Side-chain substitutions in a minibinder against a cupin type-1 domain-containing protein

The starting design is a 64-residue minibinder that lays three helices across the β-strands of its target, a cupin type-1 domain-containing protein. All structures and binding effects described here are computed predictions, and none has been measured.

Target sequence: MAMESITDKDKDIPYGIVDLPQVSTPVRHVEKYWGNMTSIFEDGNFTVKRIFMKAGSQSSLEYHVKKREMYFIESGSLKVGVRIGRGTNKSVFLQKGDIFHIDPGLMHMRIAPEDVVIIEVSSRDDDGDSHIVEDGKKYKHIEVDD

Starting binder sequence: DEAEEAAKKFAKIFSNFDREMLKGLLKVMKAFLKRLEKVELDPDDENFKEALKYAIKYAEEALQ

Predicted starting complex, target first:
């Protein structure tokens, strides 16, 4: 029969495309008060995110029970605040090209002295595995600076 | 295997990255693999490590 109409389940694909690109990896974008996160890849036990933080912002202090993650500073700079138990906060300064790993249990927060882009590679990202120790929203306790 | 399939799906989007971003990603994945080879891992983390190995291989091929 002649091809005079598109009448099947292919209605969502433009008729006449001879070479349909296969782009299957979903990208999720999440807006945060400090910037945003874009999931570049997330499948199985393997996650890659692009994290942007605005100059002068900071994230919550949190830890993971299972998730292992590593940062790569793509542009800008980052101060990572870390805490071991009830001890004193410590910080590590990262410049473009630096890599920092975060093992399970390490309390960590991000502080952006300038706009920063971070590539995070991690194991499975599960919201139930994120435990907020201190909320980073600027109105509450971003600066438990005492 | 599941680790290889995850890495293959990831490799399909490498053409969307500019070369410098893919290099940065490769650097991170290699550093992560090196770290994980020195640590005792549970089965979930072993799967993550295997996925990293495949993803590194595919990223290196894309950068040739």
């Amino acid at each position: 029969m002649a091809m005079e109409s598109i009448t099947d389940k292919d209605k969502d694909i433009p008729y006449g495309i001879v070479d349909l690109p296969q782009v299957s990896t979903p990208v999720r974008h999440v807006e945060k008060y400090w910037g945003n996160m874009t999931s570049i890849f997330e499948d199985g036990n393997f996650t890659v995110k692009r994290i942007f933080m605005k100059a002068g912002s900071q994230s919550s202090l949190e830890y993971h029970v299972k998730k292992r993650e590593m940062y790569f500073i793509e542009s800008g700079s980052l101060k990572v605040g870390v805490r071991i138990g009830r001890g004193t906060n410590k910080s590590v300064f990262l410049q473009k090209g630096d890599i920092f790993h975060i093992d399970p249990g390490l309390m960590h927060m991000r502080i952006a002295p300038e706009d920063v882009v971070i590539i995070e590679v991690s194991s499975r990202d599960d919201d139930g595995d994120s435990h907020i120790v201190e909320d980073g929203k600027k109105y509450k306790h971003i600066e438990v600076d005492d | 295997d599941e680790a290889e399939e995850a890495a293959k799906k990831f490799a399909k989007i490498f053409s969307n990255f500019d070369r410098e971003m893919l290099k940065g990603l490769l650097k991170v994945m290699k550093a992560f693999l090196k770290r994980l080879e020195k640590v005792e891992l549970d089965p979930d983390d072993e799967n993550f490590k295997e996925a990293l190995k495949y993803a590194i291989k595919y990223a290196e091929e894309a950068l040739q």

On helix 1, binder F10 rests against target F41, F46 and V48. Helix 2 sets V28 and F32 against target M70 and V121, while helix 3 brings F48 to target F46. Salt bridges join binder K9, R35 and D45 to target D43, D103 and R68, respectively. Each step makes substitutions in the baseline, the best design so far, and is compared with it.

1. The first step changes K to S at position 12 and F to I at position 32. K12 has no steady contact, whereas F32 lies against target R68, E69, M70, V121 and S122. The predicted effect is strongly negative, and the baseline stands. No reliable binding pose emerges. A short, branched isoleucine probably cannot cover the surface that the ring spans, although a contribution from S12 cannot be excluded.

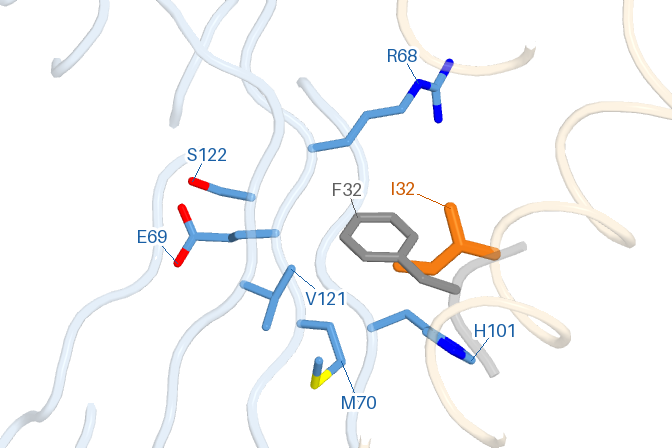
F to I at position 32 near target R68, M70 and V121, with the old side chain gray, the new one orange and target residues blue. Here and below, any dashes link polar atoms that lie close in one sampled model; only those that persist from model to model count as bonds in the text.

2. K becomes R at position 9, and R becomes E at position 35. K9 touches target F41 and pairs with D43; R35 hydrogen-bonds to target H101 and pairs with D103. These substitutions are expected to help greatly, and both enter the baseline. R9 keeps the lysine's partners, perhaps engaging them better through its flat guanidinium group. E35 still touches H101 but loses the hydrogen bond and salt bridge, and binder F32 leaves target S122. The contacts do not explain the gain.

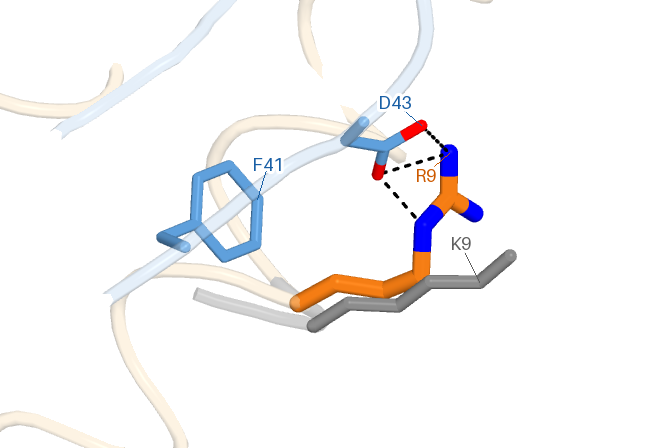
K to R at position 9, with target F41 and D43.

3. Next come A to I at position 6 and M to F at position 21, where the old residues touch target D43 and I119, respectively. The predicted effect is positive, so both are carried forward. I6 now also reaches target F41 and F46, while F21 stays against I119; binder A55 loses contact with target F46. Fuller burial of nonpolar surface plausibly accounts for the gain, though the two contributions cannot be separated.

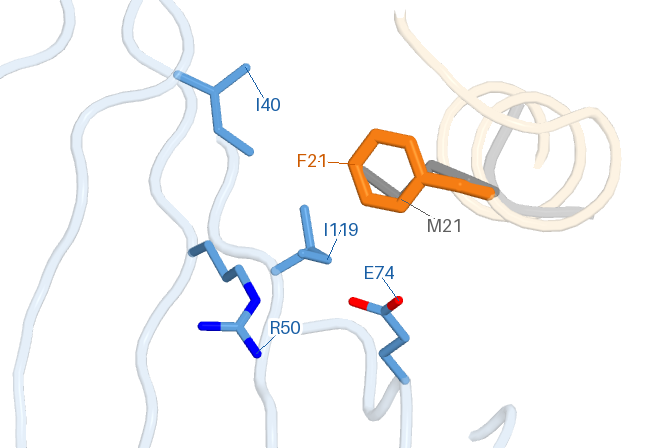
M to F at position 21, with target I40, E74 and I119.

4. Tyrosine enters twice, as V to Y at position 39 and F to Y at position 48. Loop residue V39 only grazes target R68, while F48 sits against target F46, S122 and S123. The pair is expected to hurt badly and is discarded. Y39 hydrogen-bonds to target D103, and Y48 to the backbone of target S122, but binder K27 loses its contact with target I99. The new bonds may not repay the cost of accommodating the hydroxyls and stripping away their water.

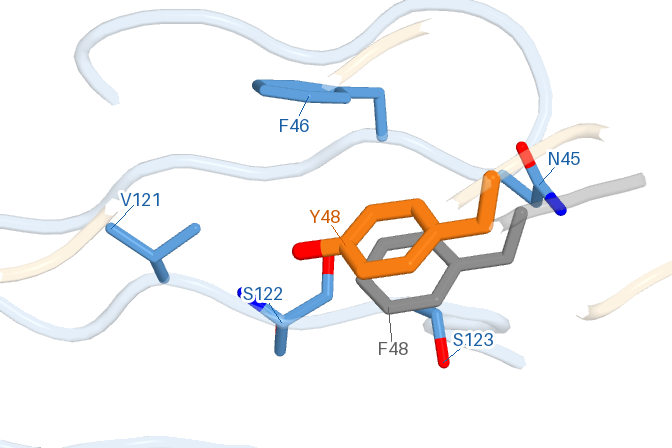
F to Y at position 48, with target N45, F46 and S122.

5. Helix 2 receives F to S at position 32 and L to Q at position 36. F32 covers target R68, E69, M70, H101 and V121; L36 merely brushes R68. A large negative effect is predicted, and neither is kept. The variant has no dependable placement on the target. Serine probably leaves the ring's site unfilled, and a polar glutamine may also disturb the binder's own packing.

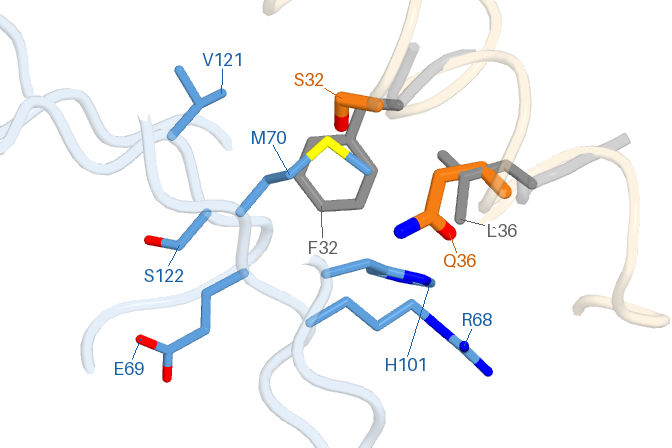
F to S at position 32 and L to Q at position 36, laid onto the baseline's pose near target R68, M70 and V121.

6. This step returns R to K at position 9 and changes F to M at position 32. R9 engages target F41 and D43, and F32 spans the patch around target M70. The predicted effect is markedly negative, leaving the baseline unchanged. K9 preserves the arginine's contacts, but M32 retains only target E69 and M70, and binder K27 slips off target I99. Hydrophobicity alone seems insufficient at position 32, although the reversal at position 9 may share the cost.

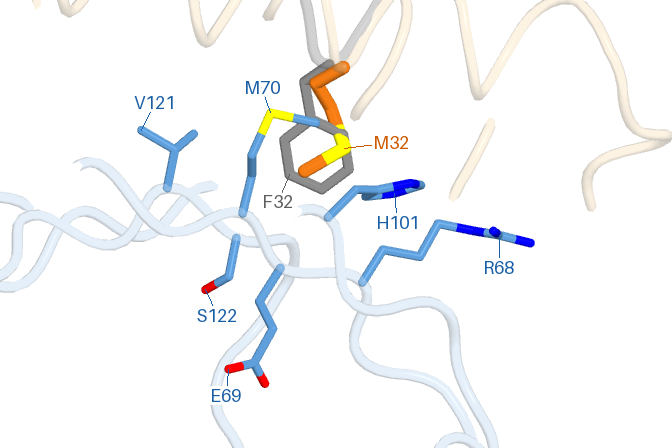
F to M at position 32, with target R68, E69, M70, H101 and V121.

7. On helix 3, D becomes E at position 44 and A becomes T at position 51. D44 pairs with target R124 and hydrogen-bonds through its backbone to target N45; A51 touches target F46. Together the substitutions are expected to help, and they join the baseline. E44 keeps both polar interactions and also leans against N45, while T51 stays on F46. The larger side chains may fit this edge more closely, but neither can be credited separately.

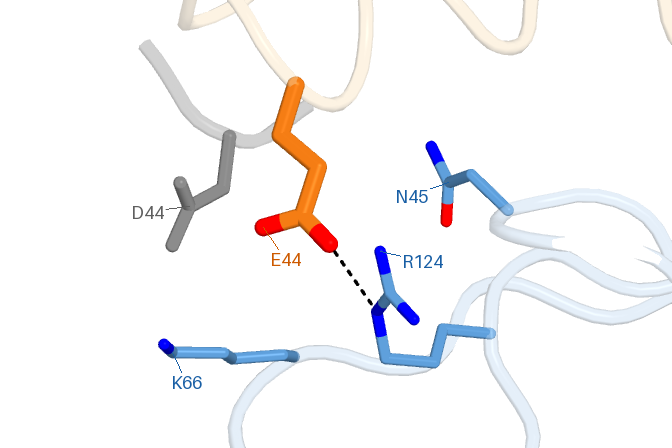
D to E at position 44, with target N45, K66 and R124.

8. The substitutions are E to L at position 35 and F to H at position 48. E35 touches target H101, and F48 nestles among target N45, F46, S122 and S123. The prediction is strongly negative, so both are dropped. No credible pose is found. Histidine is aromatic but smaller and more polar than phenylalanine, and probably makes a poor partner for target F46; the leucine's role is unresolved.

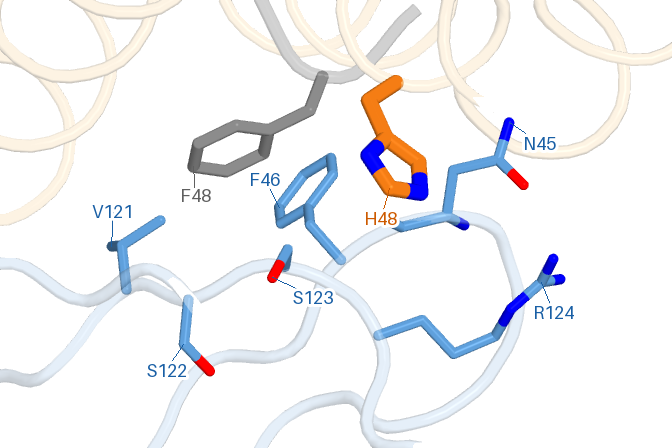
F to H at position 48, with target N45, F46, S122 and S123.

9. Here F becomes W at position 21 and E becomes K at position 44. F21 contacts target I40, E74 and I119, while E44 contacts target N45 and pairs with R124. The predicted effect is neutral, and the baseline is retained. W21 extends to target Y15 and G16, hydrogen-bonding to the Y15 backbone and to E74. K44 puts a positive charge beside R124, which now pairs with binder D42 and D45. These new interactions may offset the repulsion, or both positions may simply be tolerant.

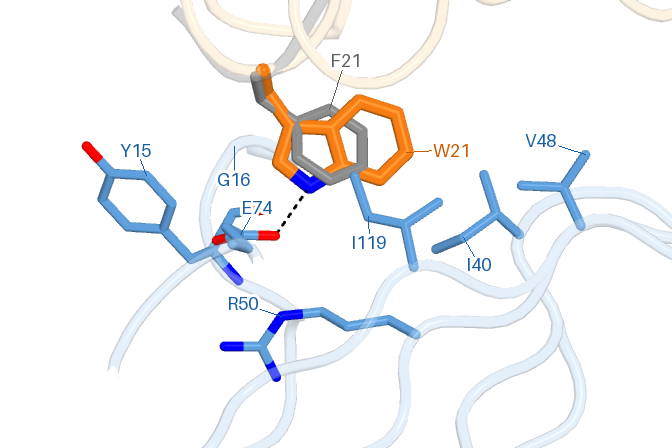
F to W at position 21, with target Y15, G16, I40, E74 and I119.

10. R to K at position 9 is combined with F to A at position 48. The arginine meets target F41 and D43, and the phenylalanine target N45, F46, S122 and S123. This combination is expected to hurt severely and is set aside. K9 holds the same partners, but A48 reaches only N45, and the backbone hydrogen bond from binder E44 to N45 disappears. Helix 2 gains contacts, including a hydrogen bond from E35 to target H101, yet these apparently cannot make up for the missing ring and any cost of the lysine.

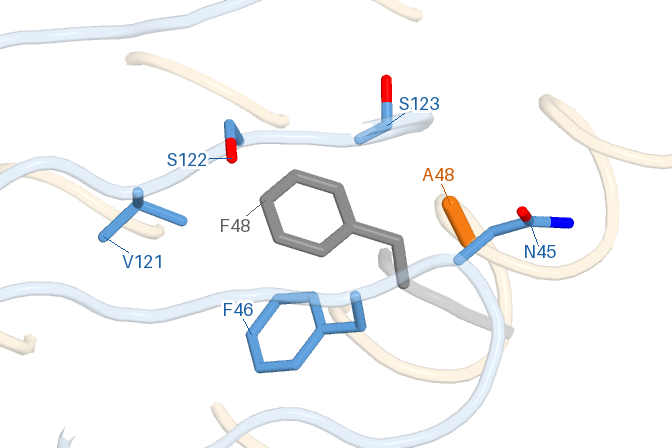
F to A at position 48, with target N45, F46, S122 and S123.

11. The same sites now receive R to L at position 9 and F to W at position 48. R9 supplies the salt bridge to target D43, and F48 lies beside target F46. The predicted effect is sharply negative; the baseline stays. L9 touches target F41 but cannot pair with D43. W48 keeps the old ring's neighbours and adds a hydrogen bond to the backbone of target N45. The lost charge, an oversized ring, or both could be responsible.

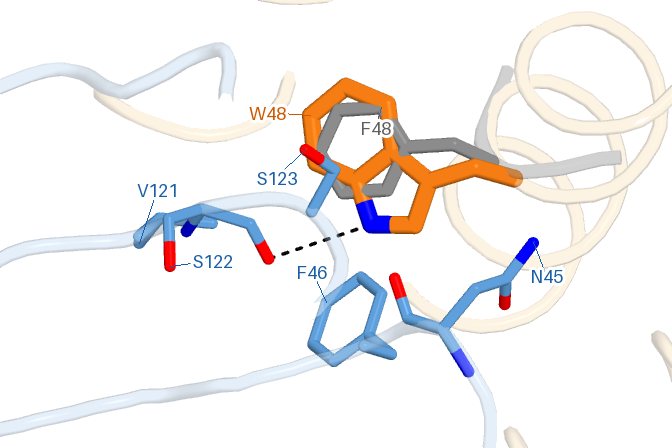
F to W at position 48, with target N45, F46, S122 and S123.

12. I changes to L at position 13, and E to D at position 44. I13 rests on target I40 and F41; E44 engages target N45 and R124. Little change in binding is expected, and neither is adopted. L13 covers the same nonpolar residues. D44 keeps the backbone hydrogen bond but loses the packing against N45 and the salt bridge, suggesting that these contribute little.

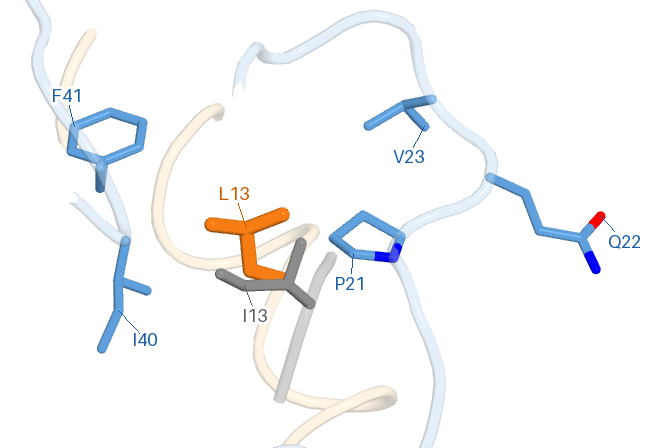
I to L at position 13, with target V23, I40 and F41.

13. Helix 2 takes L to H at position 25 and K to S at position 27. L25 lightly touches target V48 and V121, while K27 lies along target I99 and hydrogen-bonds to the backbone of G97. With a large negative effect predicted, both are rejected. The model cannot settle on a trustworthy pose. Histidine may be too polar for its surroundings, and serine is probably too short to replace the lysine's contacts.

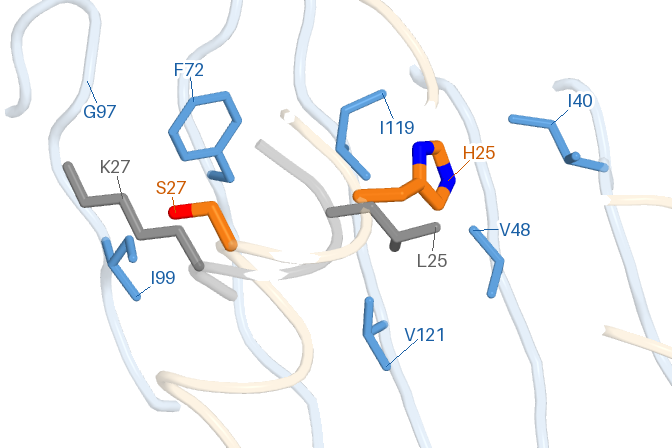
L to H at position 25 and K to S at position 27, with target V48, G97, I99 and V121.

14. K becomes E at position 27, and E becomes G at position 35. K27 contacts target G97 and I99, and E35 target H101. The substitutions are expected to hurt and are not retained. The new residues only skim I99 and H101, and the bond to G97 is gone. Glutamate cannot donate a hydrogen bond to a backbone carbonyl, and glycine tends to destabilize helices, so either could contribute.

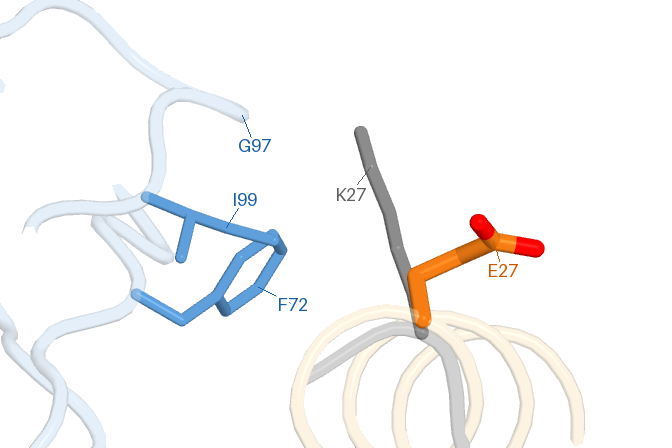
K to E at position 27, with target F72, G97 and I99.

15. Both side chains shorten with E to A at position 35 and E to D at position 44. E35 touches target H101, while E44 engages target N45 and R124. The predicted effect is negligible, and the baseline holds. A35 makes only glancing contact with target M70 and H101, and D44 again keeps just its backbone bond. Neither glutamate appears essential, which hints that T51 matters more than E44 in step 7.

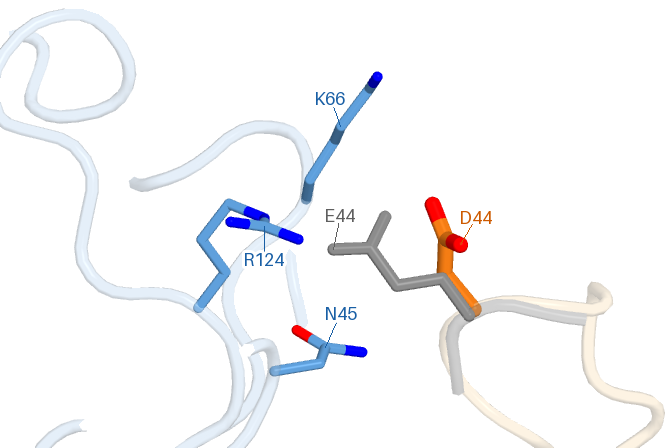
E to D at position 44, with target N45, K66 and R124.

16. Helix 3 receives N to S at position 47 and L to V at position 52. N47 scarcely meets target N45, and L52 rests against target F46. Predicted binding is essentially unchanged, so neither is carried forward. S47 remains marginal and V52 still reaches F46, suggesting that smaller side chains of similar character suffice here.

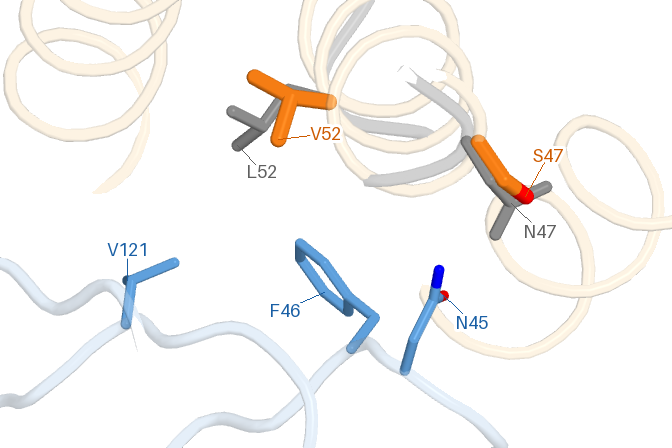
N to S at position 47 and L to V at position 52, with target N45, F46 and V121.

The best design overall is the baseline established in step 7, carrying I6, R9, F21, E35, E44 and T51. Its modelled interface is confident, and its predicted binding is far better than that of the starting design.

Final binder sequence: DEAEEIAKRFAKIFSNFDREFLKGLLKVMKAFLKELEKVELDPEDENFKETLKYAIKYAEEALQ

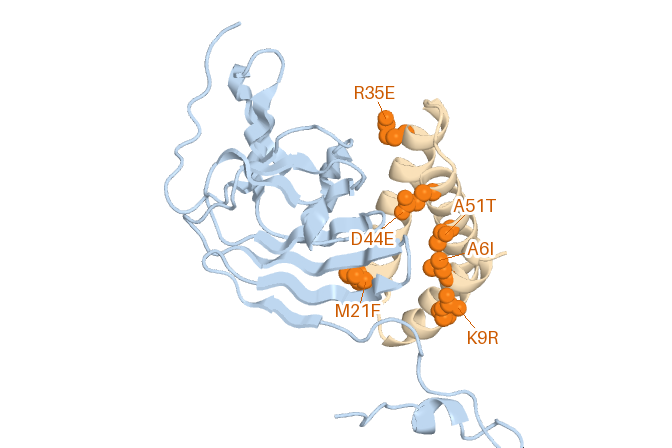
The final complex, with the target pale blue, the binder pale orange and side chains that differ from the start as orange spheres.

For this target, the predictions favor close nonpolar packing across the strands, with phenylalanine at binder position 32 over target M70 and V121, and at position 48 beside target F46. Every variant replacing either ring is predicted to be far worse, though each also carries a second substitution. Around these rings, the favored design places binder I6, F10, I13, T51 and L52 on the surface formed by target I40, F41 and F46, with V28 against target M70 and F72 and an aromatic residue at position 21 against target I119.

Among polar residues, the predictions favor arginine at binder position 9, facing target D43, and lysine at position 27, reaching the backbone of target G97. Positions 35, 44 and 47 appear more permissive, and positions 13 and 52 accept similar aliphatic residues. The predictions argue against smaller, larger or more polar replacements for F32 and F48, against histidine at position 25 combined with loss of K27, and against giving up a close nonpolar fit for extra hydrogen bonds.